# A two-helix minibinder against a putative pre-16S rRNA nuclease

The binder covers a surface of the putative pre-16S rRNA nuclease from Lentisphaerota that joins strands and loops near the N-terminus to a helical face and the C-terminal tail. Nonpolar side chains line much of this surface, with charged residues among and around them.

Target sequence: MRILGIDYGTVRTGVAMSDPLGMLAHPLEAIKISYMKDLIDAIAALSMKNGVEKIIIGLPKHMNGDESDSSKKVRELASELEKKLNIPILLYDERLTTSAAEKLLIETDMSRKKRKEKIDSLAASIILQGYLDSMPITGVE

Starting binder sequence: QSIEEMLRKAAEVVYEESQEWFEFFEDIEEEGDDDVLMLELSIFYSTFRRYFSRFFRALRRRQ

The predicted pose of the binder on its target:
Amino acid sequence: MRILGIDYGTVRTGVAMSDPLGMLAHPLEAIKISYMKDLIDAIAALSMKNGVEKIIIGLPKHMNGDESDSSKKVRELASELEKKLNIPILLYDERLTTSAAEKLLIETDMSRKKRKEKIDSLAASIILQGYLDSMPITGVE
Amino acid sequence: QSIEEMLRKAAEVVYEESQEWFEFFEDIEEEGDDDVLMLELSIFYSTFRRYFSRFFRALRRRQ
């Protein structure tokens, strides 16, 4: 099952993809689009090209039901993608992730500039991996 | 499912995902041969750990 992970941003949106078995996440190049309609079209095209069957979008943490501008944008994105692709779109709490990608960046002592250029899609891969880790494994569970 | 079948699936997934991660960081390889080797080993090790961590977690849930 190909699953797409999204870390929405007003300037750049991070993107990640799962392996065909839905075990592991890897980052893809971020989408540098700020206009919501164009962003929806880009994500939809990427999803159709790769046979994506589900999209996971990171949702900022809410304080007792308060809606931030960022979370309103994420909900709009999710709604429009569901209409356009007719696939499940799930919102996932960004704080529930652990990723070897962060350890890899730290261990390699990658330059601060190079890390900054990759960070959006690394965040997306962390979100997606967190979701994948919560799922049962076929043949084990 | 045999251990052999599980290891074959793991090898395929770990290898392919390691390549995707390496390609994502490909533009960083300009630093030198030792830096490239360190990155490749780190990616493979991290990918391997992530794959089997899911299995260990799943086995504990069955208790």

All structures and outcomes here are computed, so each statement about binding is a prediction from a modelled interface, not a measurement. Each candidate is built on and compared with the template, the best design so far, and its mutations carry forward only if it becomes the new template.

## The ends of the helical pair

Tyr51Leu is predicted to leave binding about the same. In binder helix 2, leucine lies against target Met23 and Leu24 just as tyrosine does, which suggests that this nonpolar patch requires neither a ring nor a hydroxyl.

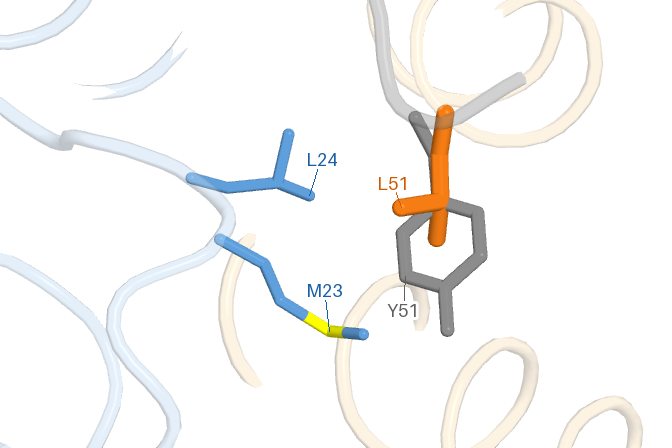
Tyr51Leu, with the old side chain in gray, the new one in orange, and target Met23 and Leu24 in blue. Throughout, dashed lines are the polar contacts of just the one model drawn; the description keeps to bonds found in a majority of the models.

Ile28Tyr/Asp35Glu is predicted to bind better and becomes the template. The pose shifts, and position 28 in helix 1 trades target Lys114 for Glu117 and Lys118. Target Lys118 loses its salt bridge to binder Asp27 but gains one to binder Glu40, while binder Glu17 adds a hydrogen bond to the backbone of target Asp19. Position 35 has no steady contact before or after, though neither mutation can be credited alone.

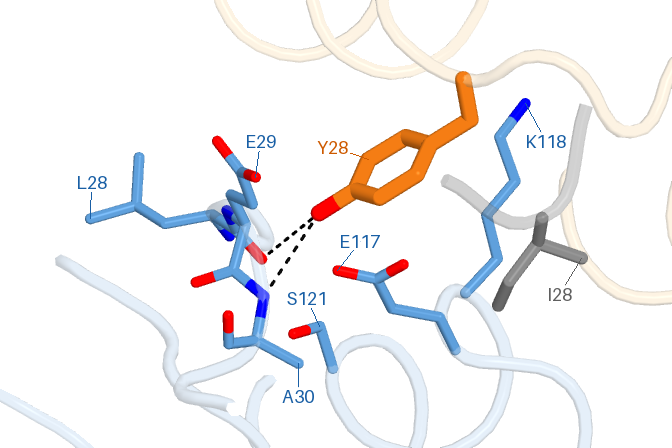
Ile28Tyr near target Glu117, Lys118 and Ser121, with the old binder laid onto the new pose.

Val14Leu/Ala58Arg is expected to hurt binding greatly. In the template, Val14 only grazes target Leu24, and Ala58 rests against Val140 and Glu141 of the target's tail. The candidate cannot be placed reliably, so crowding by either larger side chain is only a possible cause.

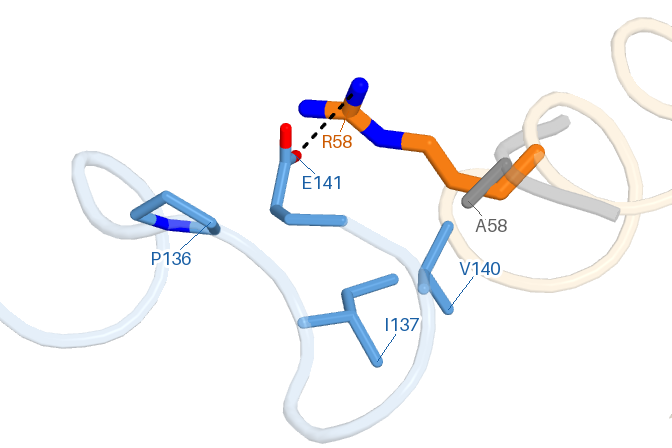
Ala58Arg beside target Ile137, Val140 and Glu141.

## The middle of helix 1

With Phe25Leu, predicted binding is essentially unchanged. Binder position 25 hydrogen-bonds to target Lys118 through its backbone, an interaction that leucine preserves.

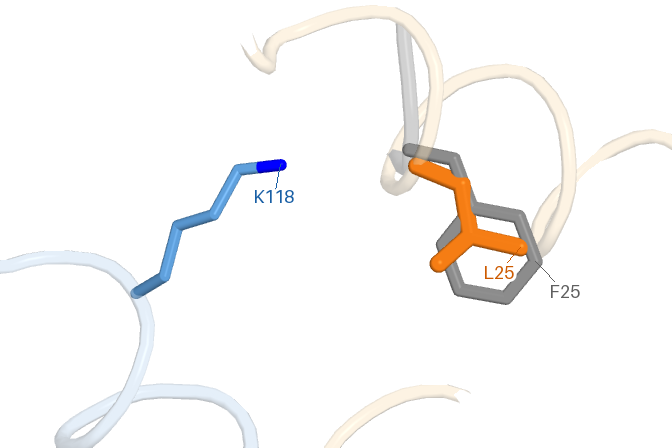
Phe25Leu beside target Lys118.

Trp21Ile is predicted to bind far worse. The binder's tryptophan donates a hydrogen bond to the backbone of target Ala25 and lies against His26, Pro27 and Leu122. Isoleucine offers neither the donor nor the broad ring, which probably explains why no dependable pose emerges.

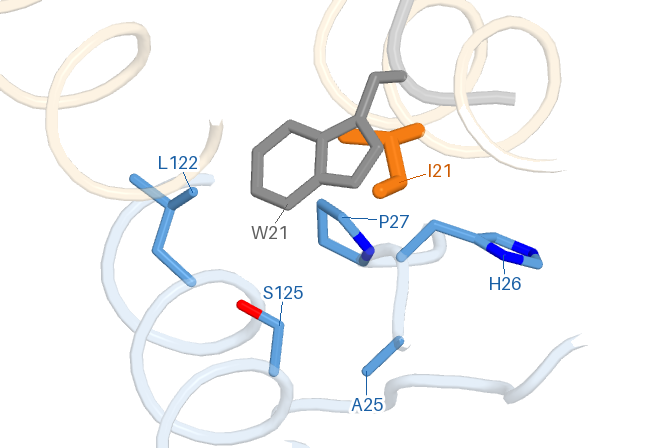
Trp21Ile laid onto the template's pose, near target Ala25, His26, Pro27 and Leu122.

Glu17Met is expected to hurt. Binder Glu17 hydrogen-bonds to target His26 and the backbone of Asp19, despite sitting near that aspartate's negative charge. Methionine still touches target Asp19, Leu24 and His26 but forms neither bond, and the backbone bond from binder Phe25 to target Lys118 also goes. A long nonpolar chain may suit this partly polar site poorly.

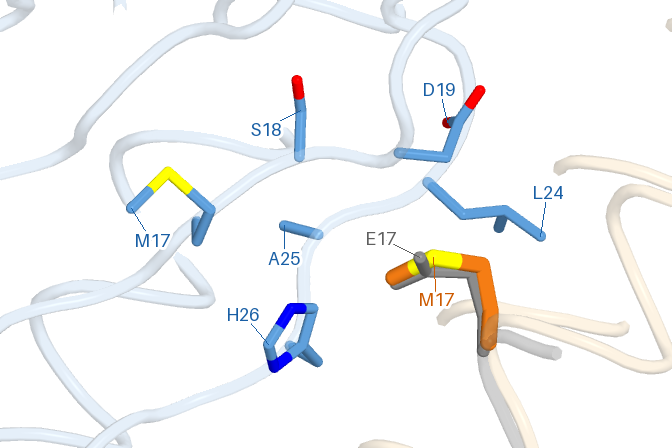
Glu17Met among target Asp19, Leu24 and His26.

The Phe25Asp candidate is predicted to bind much worse, and its position on the target is uncertain. Aspartate could in principle keep the template's backbone bond to target Lys118, so that contact does not explain the result. Since leucine is tolerated, the position probably needs nonpolar character, perhaps to support the binder's own fold.

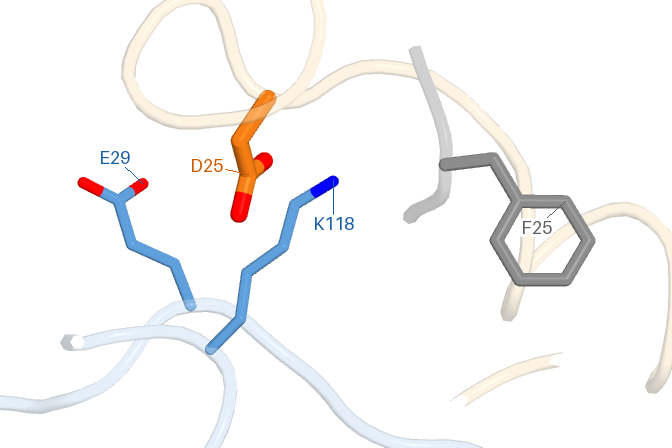
Phe25Asp laid onto the template's pose, near target Glu29 and Lys118.

Trp21Asn/Glu40Thr is expected to hurt severely and yields no trustworthy pose. It removes both the ring that spans target His26, Pro27 and Leu122 and the helix 2 glutamate that pairs with target Lys118. Given Trp21Ile, losing the tryptophan may be enough, although the two effects are not separated.

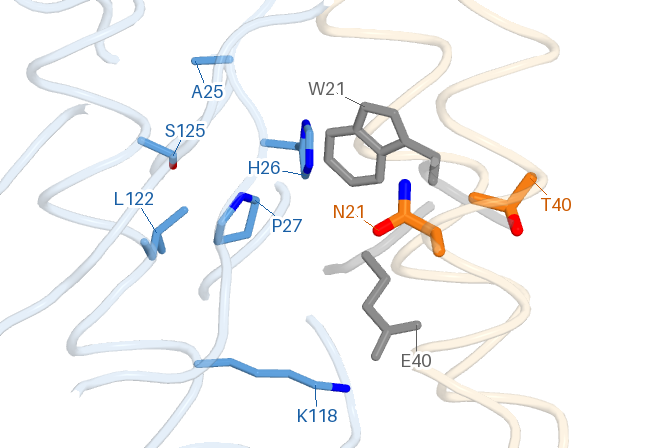
Trp21Asn/Glu40Thr with target Ala25, His26, Pro27, Lys118 and Leu122.

## The target's tail and N-terminal loop

Ala58His is predicted to bind worse. Histidine keeps target Glu141 as a neighbour but exchanges Val140 for Ile137, and gains elsewhere, including a bond from binder Arg54 to the backbone of target Leu132, do not compensate. A small residue may fit best against the tail, which would also agree with the arginine candidate.

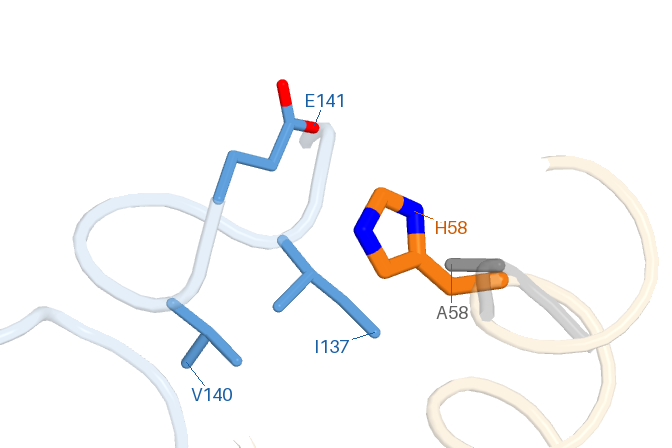
Ala58His beside target Ile137, Val140 and Glu141.

Glu17Thr/Thr47Gln is expected to make little difference. Threonine at 17 gives up the glutamate's hydrogen bonds and touches only target Leu24. Glutamine at 47 stays against target Gln129 and adds hydrogen bonds to it and to the backbone of target Ala25. The effects may cancel, or both may be small.

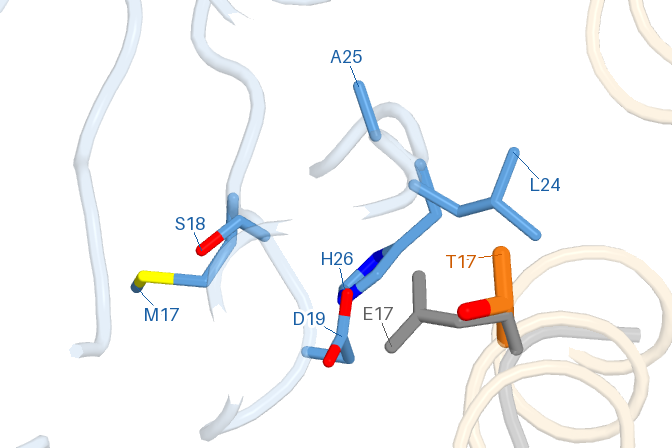
Glu17Thr near target Asp19, Leu24 and His26.

Tyr51Phe is expected to help, and this candidate becomes the template. The ring keeps target Met23 and Leu24 and also reaches Ile137, while binder Glu35 gains a salt bridge to target Lys114. Removing the hydroxyl plausibly suits these nonpolar neighbours, and the ring retains a reach that leucine lacks.

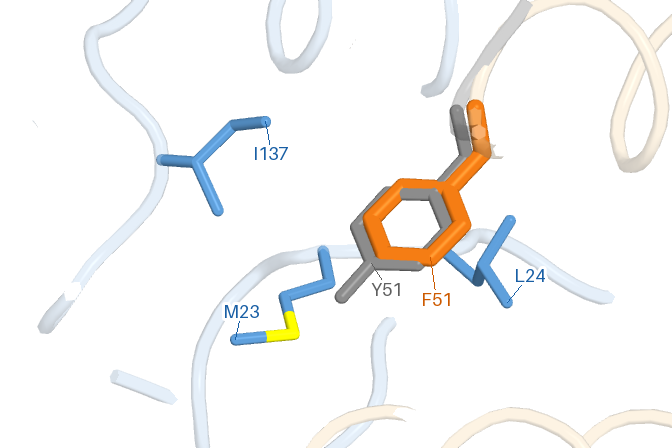
Tyr51Phe among target Met23, Leu24 and Ile137.

Val13Gly/Phe51Trp is predicted to bind far worse. Binder Val13 covers target Asp19, Met23 and Leu24, whereas glycine hardly reaches Met23. Tryptophan at 51 holds target Met23 and Leu24 but loses Ile137. Lost packing, glycine's tendency to loosen helices and an oversized ring could each contribute.

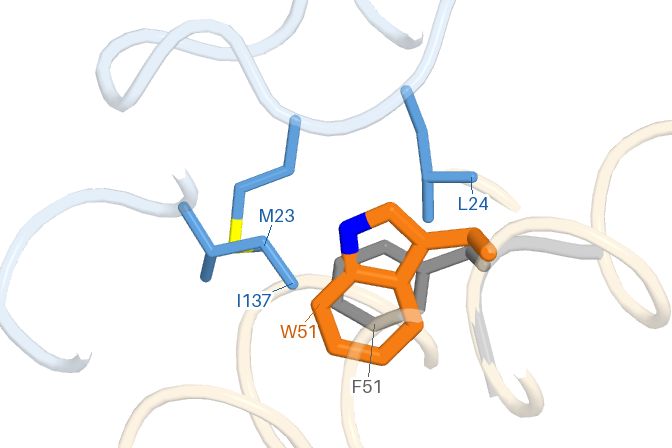
Phe51Trp with target Met23, Leu24 and Ile137.

## Helix 1 and the connecting loop

For Glu31Arg, predicted binding stays about level. The binder's glutamate has no steady target partner, and arginine brings a positive charge near target Lys118, which loses its salt bridge to binder Glu40. That bridge may therefore be worth little.

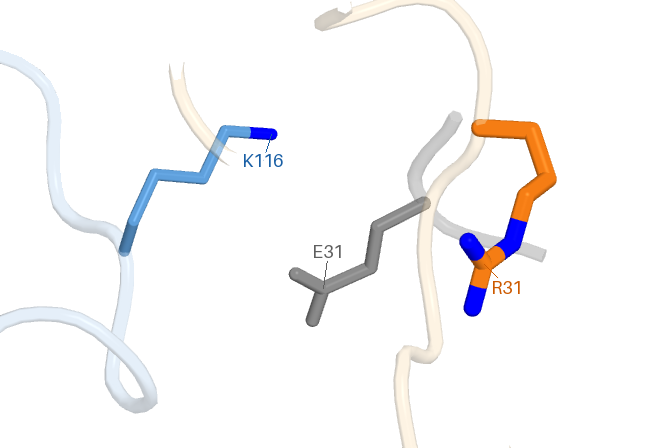
Glu31Arg near target Lys116.

Glu29Asp/Leu59Phe is expected to hurt. Binder position 29 loses a glancing contact with target Lys118, and position 59 only brushes target Val140 with either side chain. The bridge from binder Glu35 to target Lys114 disappears as other contacts form, but these changes offer no clear explanation.

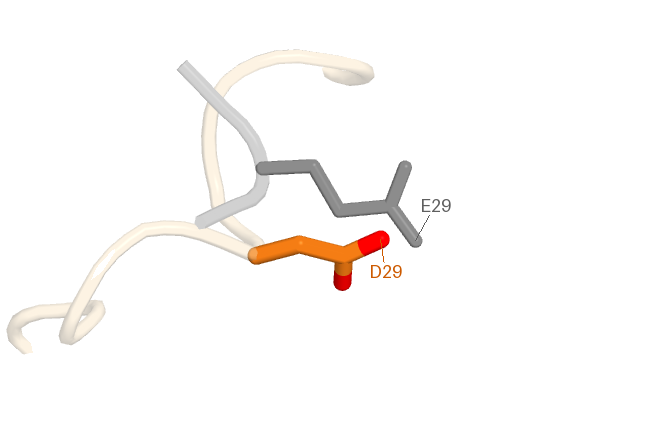
Glu29Asp, with no target residue close enough to be drawn.

Glu17Thr on its own is predicted to bind about as well as the template. Threonine again keeps only target Leu24, dropping the hydrogen bonds to Asp19 and His26, this time without glutamine at binder position 47. Those bonds appear dispensable, perhaps because their loss is offset by relief of the repulsion from target Asp19.

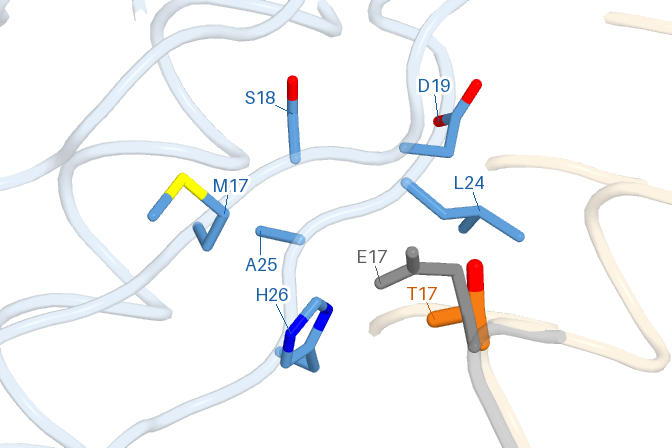
Glu17Thr beside target Asp19, Leu24 and His26.

Phe24Leu is expected neither to help nor to hurt. The binder's phenylalanine lies across target Pro27, Lys118, Ser121 and Leu122, while leucine merely skims Pro27 and Leu122. The contacts do not explain this tolerance, and the ring seems to matter less than its footprint suggests.

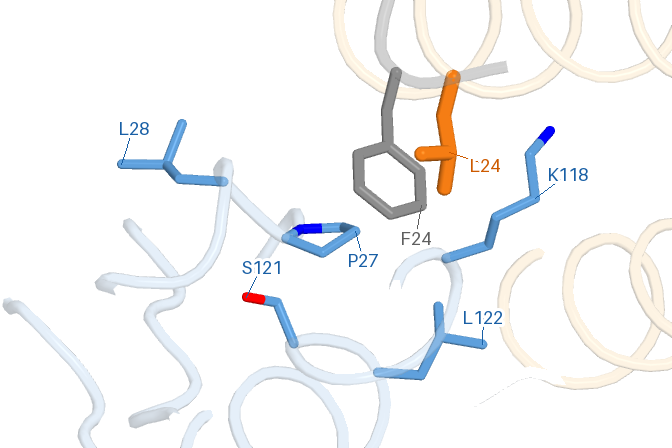
Phe24Leu among target Pro27, Lys118, Ser121 and Leu122.

Glu17Met/Asp33Glu is predicted to bind worse. Methionine touches target Asp19, Leu24, Ala25 and His26 without hydrogen bonding, and position 33 in the binder's loop moves its salt bridge from target Lys116 to Arg115. Methionine is the likelier cause, since it is also unfavourable alone. Because threonine loses the same bonds harmlessly, nonpolar bulk may be the problem.

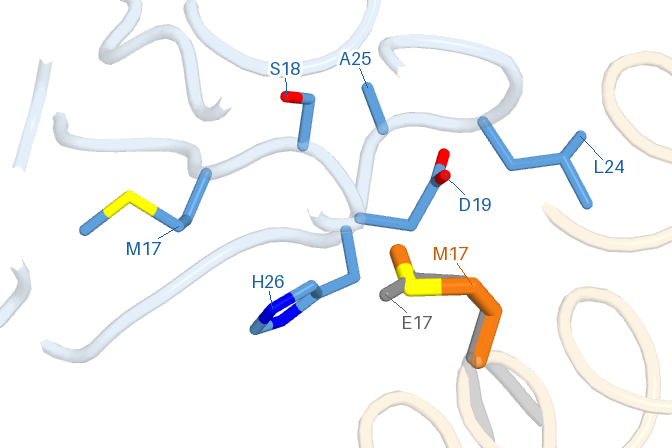
Glu17Met beside target Asp19, Leu24, Ala25 and His26.

## The target's helical face

Tyr28Ile/Glu40Ala is predicted to bind better and becomes the template. The restored isoleucine touches target Lys118 as tyrosine does, and alanine keeps target Leu122 while giving up the salt bridge to Lys118. Binder Glu31 takes over that bridge, and binder Leu39 gains target Leu104. A small, helix-favouring residue may suit target Leu122 better than a carboxylate, but neither mutation is tested alone.

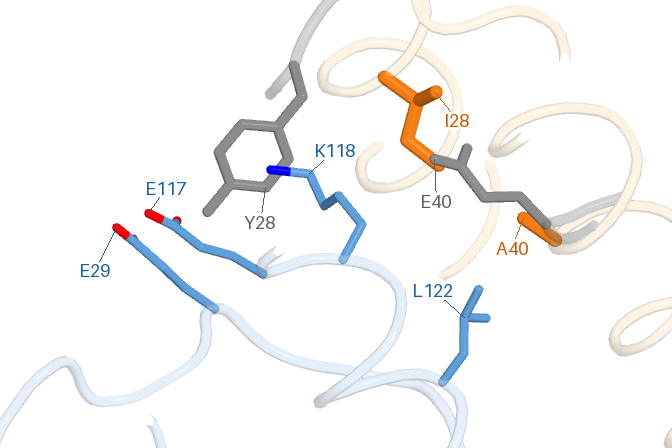
Tyr28Ile/Glu40Ala near target Glu117, Lys118 and Leu122.

Ile43Trp/Phe51Asp is expected to hurt greatly. Tryptophan at 43 keeps target Ile126 but leaves Leu122 for Ala101, Leu104 and Gln129. Aspartate at 51 loses target Met23 and, although it hydrogen-bonds to Gln129, sits near the like charge of Asp133. Charge in this nonpolar patch is a plausible cause, though the bulky tryptophan may share responsibility.

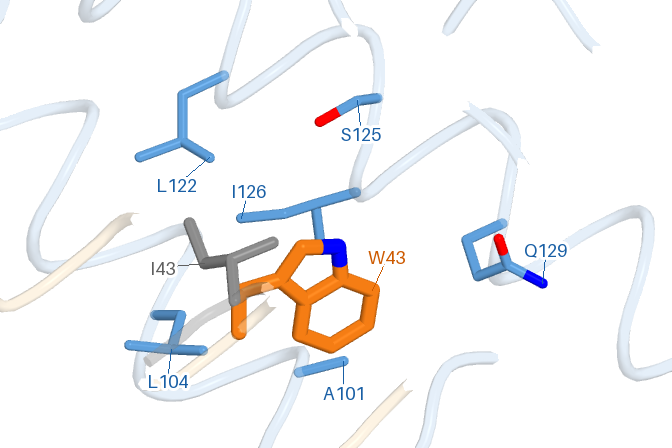
Ile43Trp among target Ala101, Leu104, Leu122, Ile126 and Gln129.

## The whole interface

The best design overall is the Tyr28Ile/Glu40Ala candidate. It differs from the start by Asp35Glu/Glu40Ala/Tyr51Phe and is predicted to bind far better, with a confidently modelled interface.

Final binder sequence: QSIEEMLRKAAEVVYEESQEWFEFFEDIEEEGDDEVLMLALSIFYSTFRRFFSRFFRALRRRQ

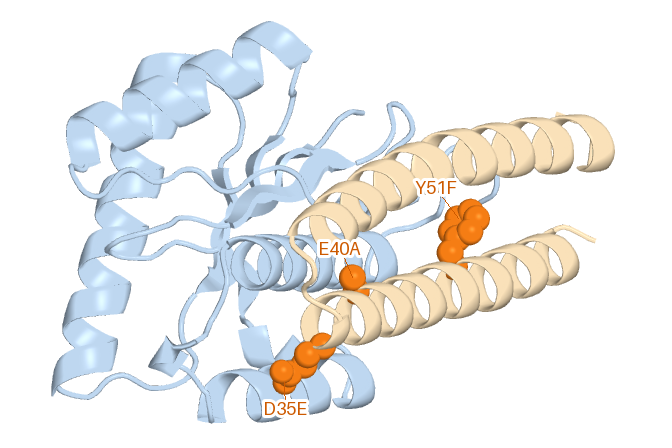
The final complex, with the target in pale blue, the binder in pale orange and the Asp35Glu/Glu40Ala/Tyr51Phe side chains as orange spheres.

The predictions favour a binder with tryptophan at 21, bonded to the backbone of target Ala25, and phenylalanine at 51, against target Met23 and Leu24. Around these they favour a nonpolar residue at 25, glutamate or threonine at 17, and alanine at 58, while position 24 accepts phenylalanine or leucine. Valine at 13, alanine at 40 and isoleucine at 43 also appear suitable, on the evidence of paired mutations only. In the final model, binder Glu31, Asp33, Arg54 and Arg61 form salt bridges with target Lys118, Lys116, Asp133 and Glu141, respectively, although the individual worth of these bridges is untested.

The predictions disfavour replacing the binder's Trp21, or placing aspartate at 25, methionine at 17 or a large side chain at 58. With less certainty about the cause, they also weigh against glycine at 13, tryptophan at 43, and either negative charge or a larger ring at 51.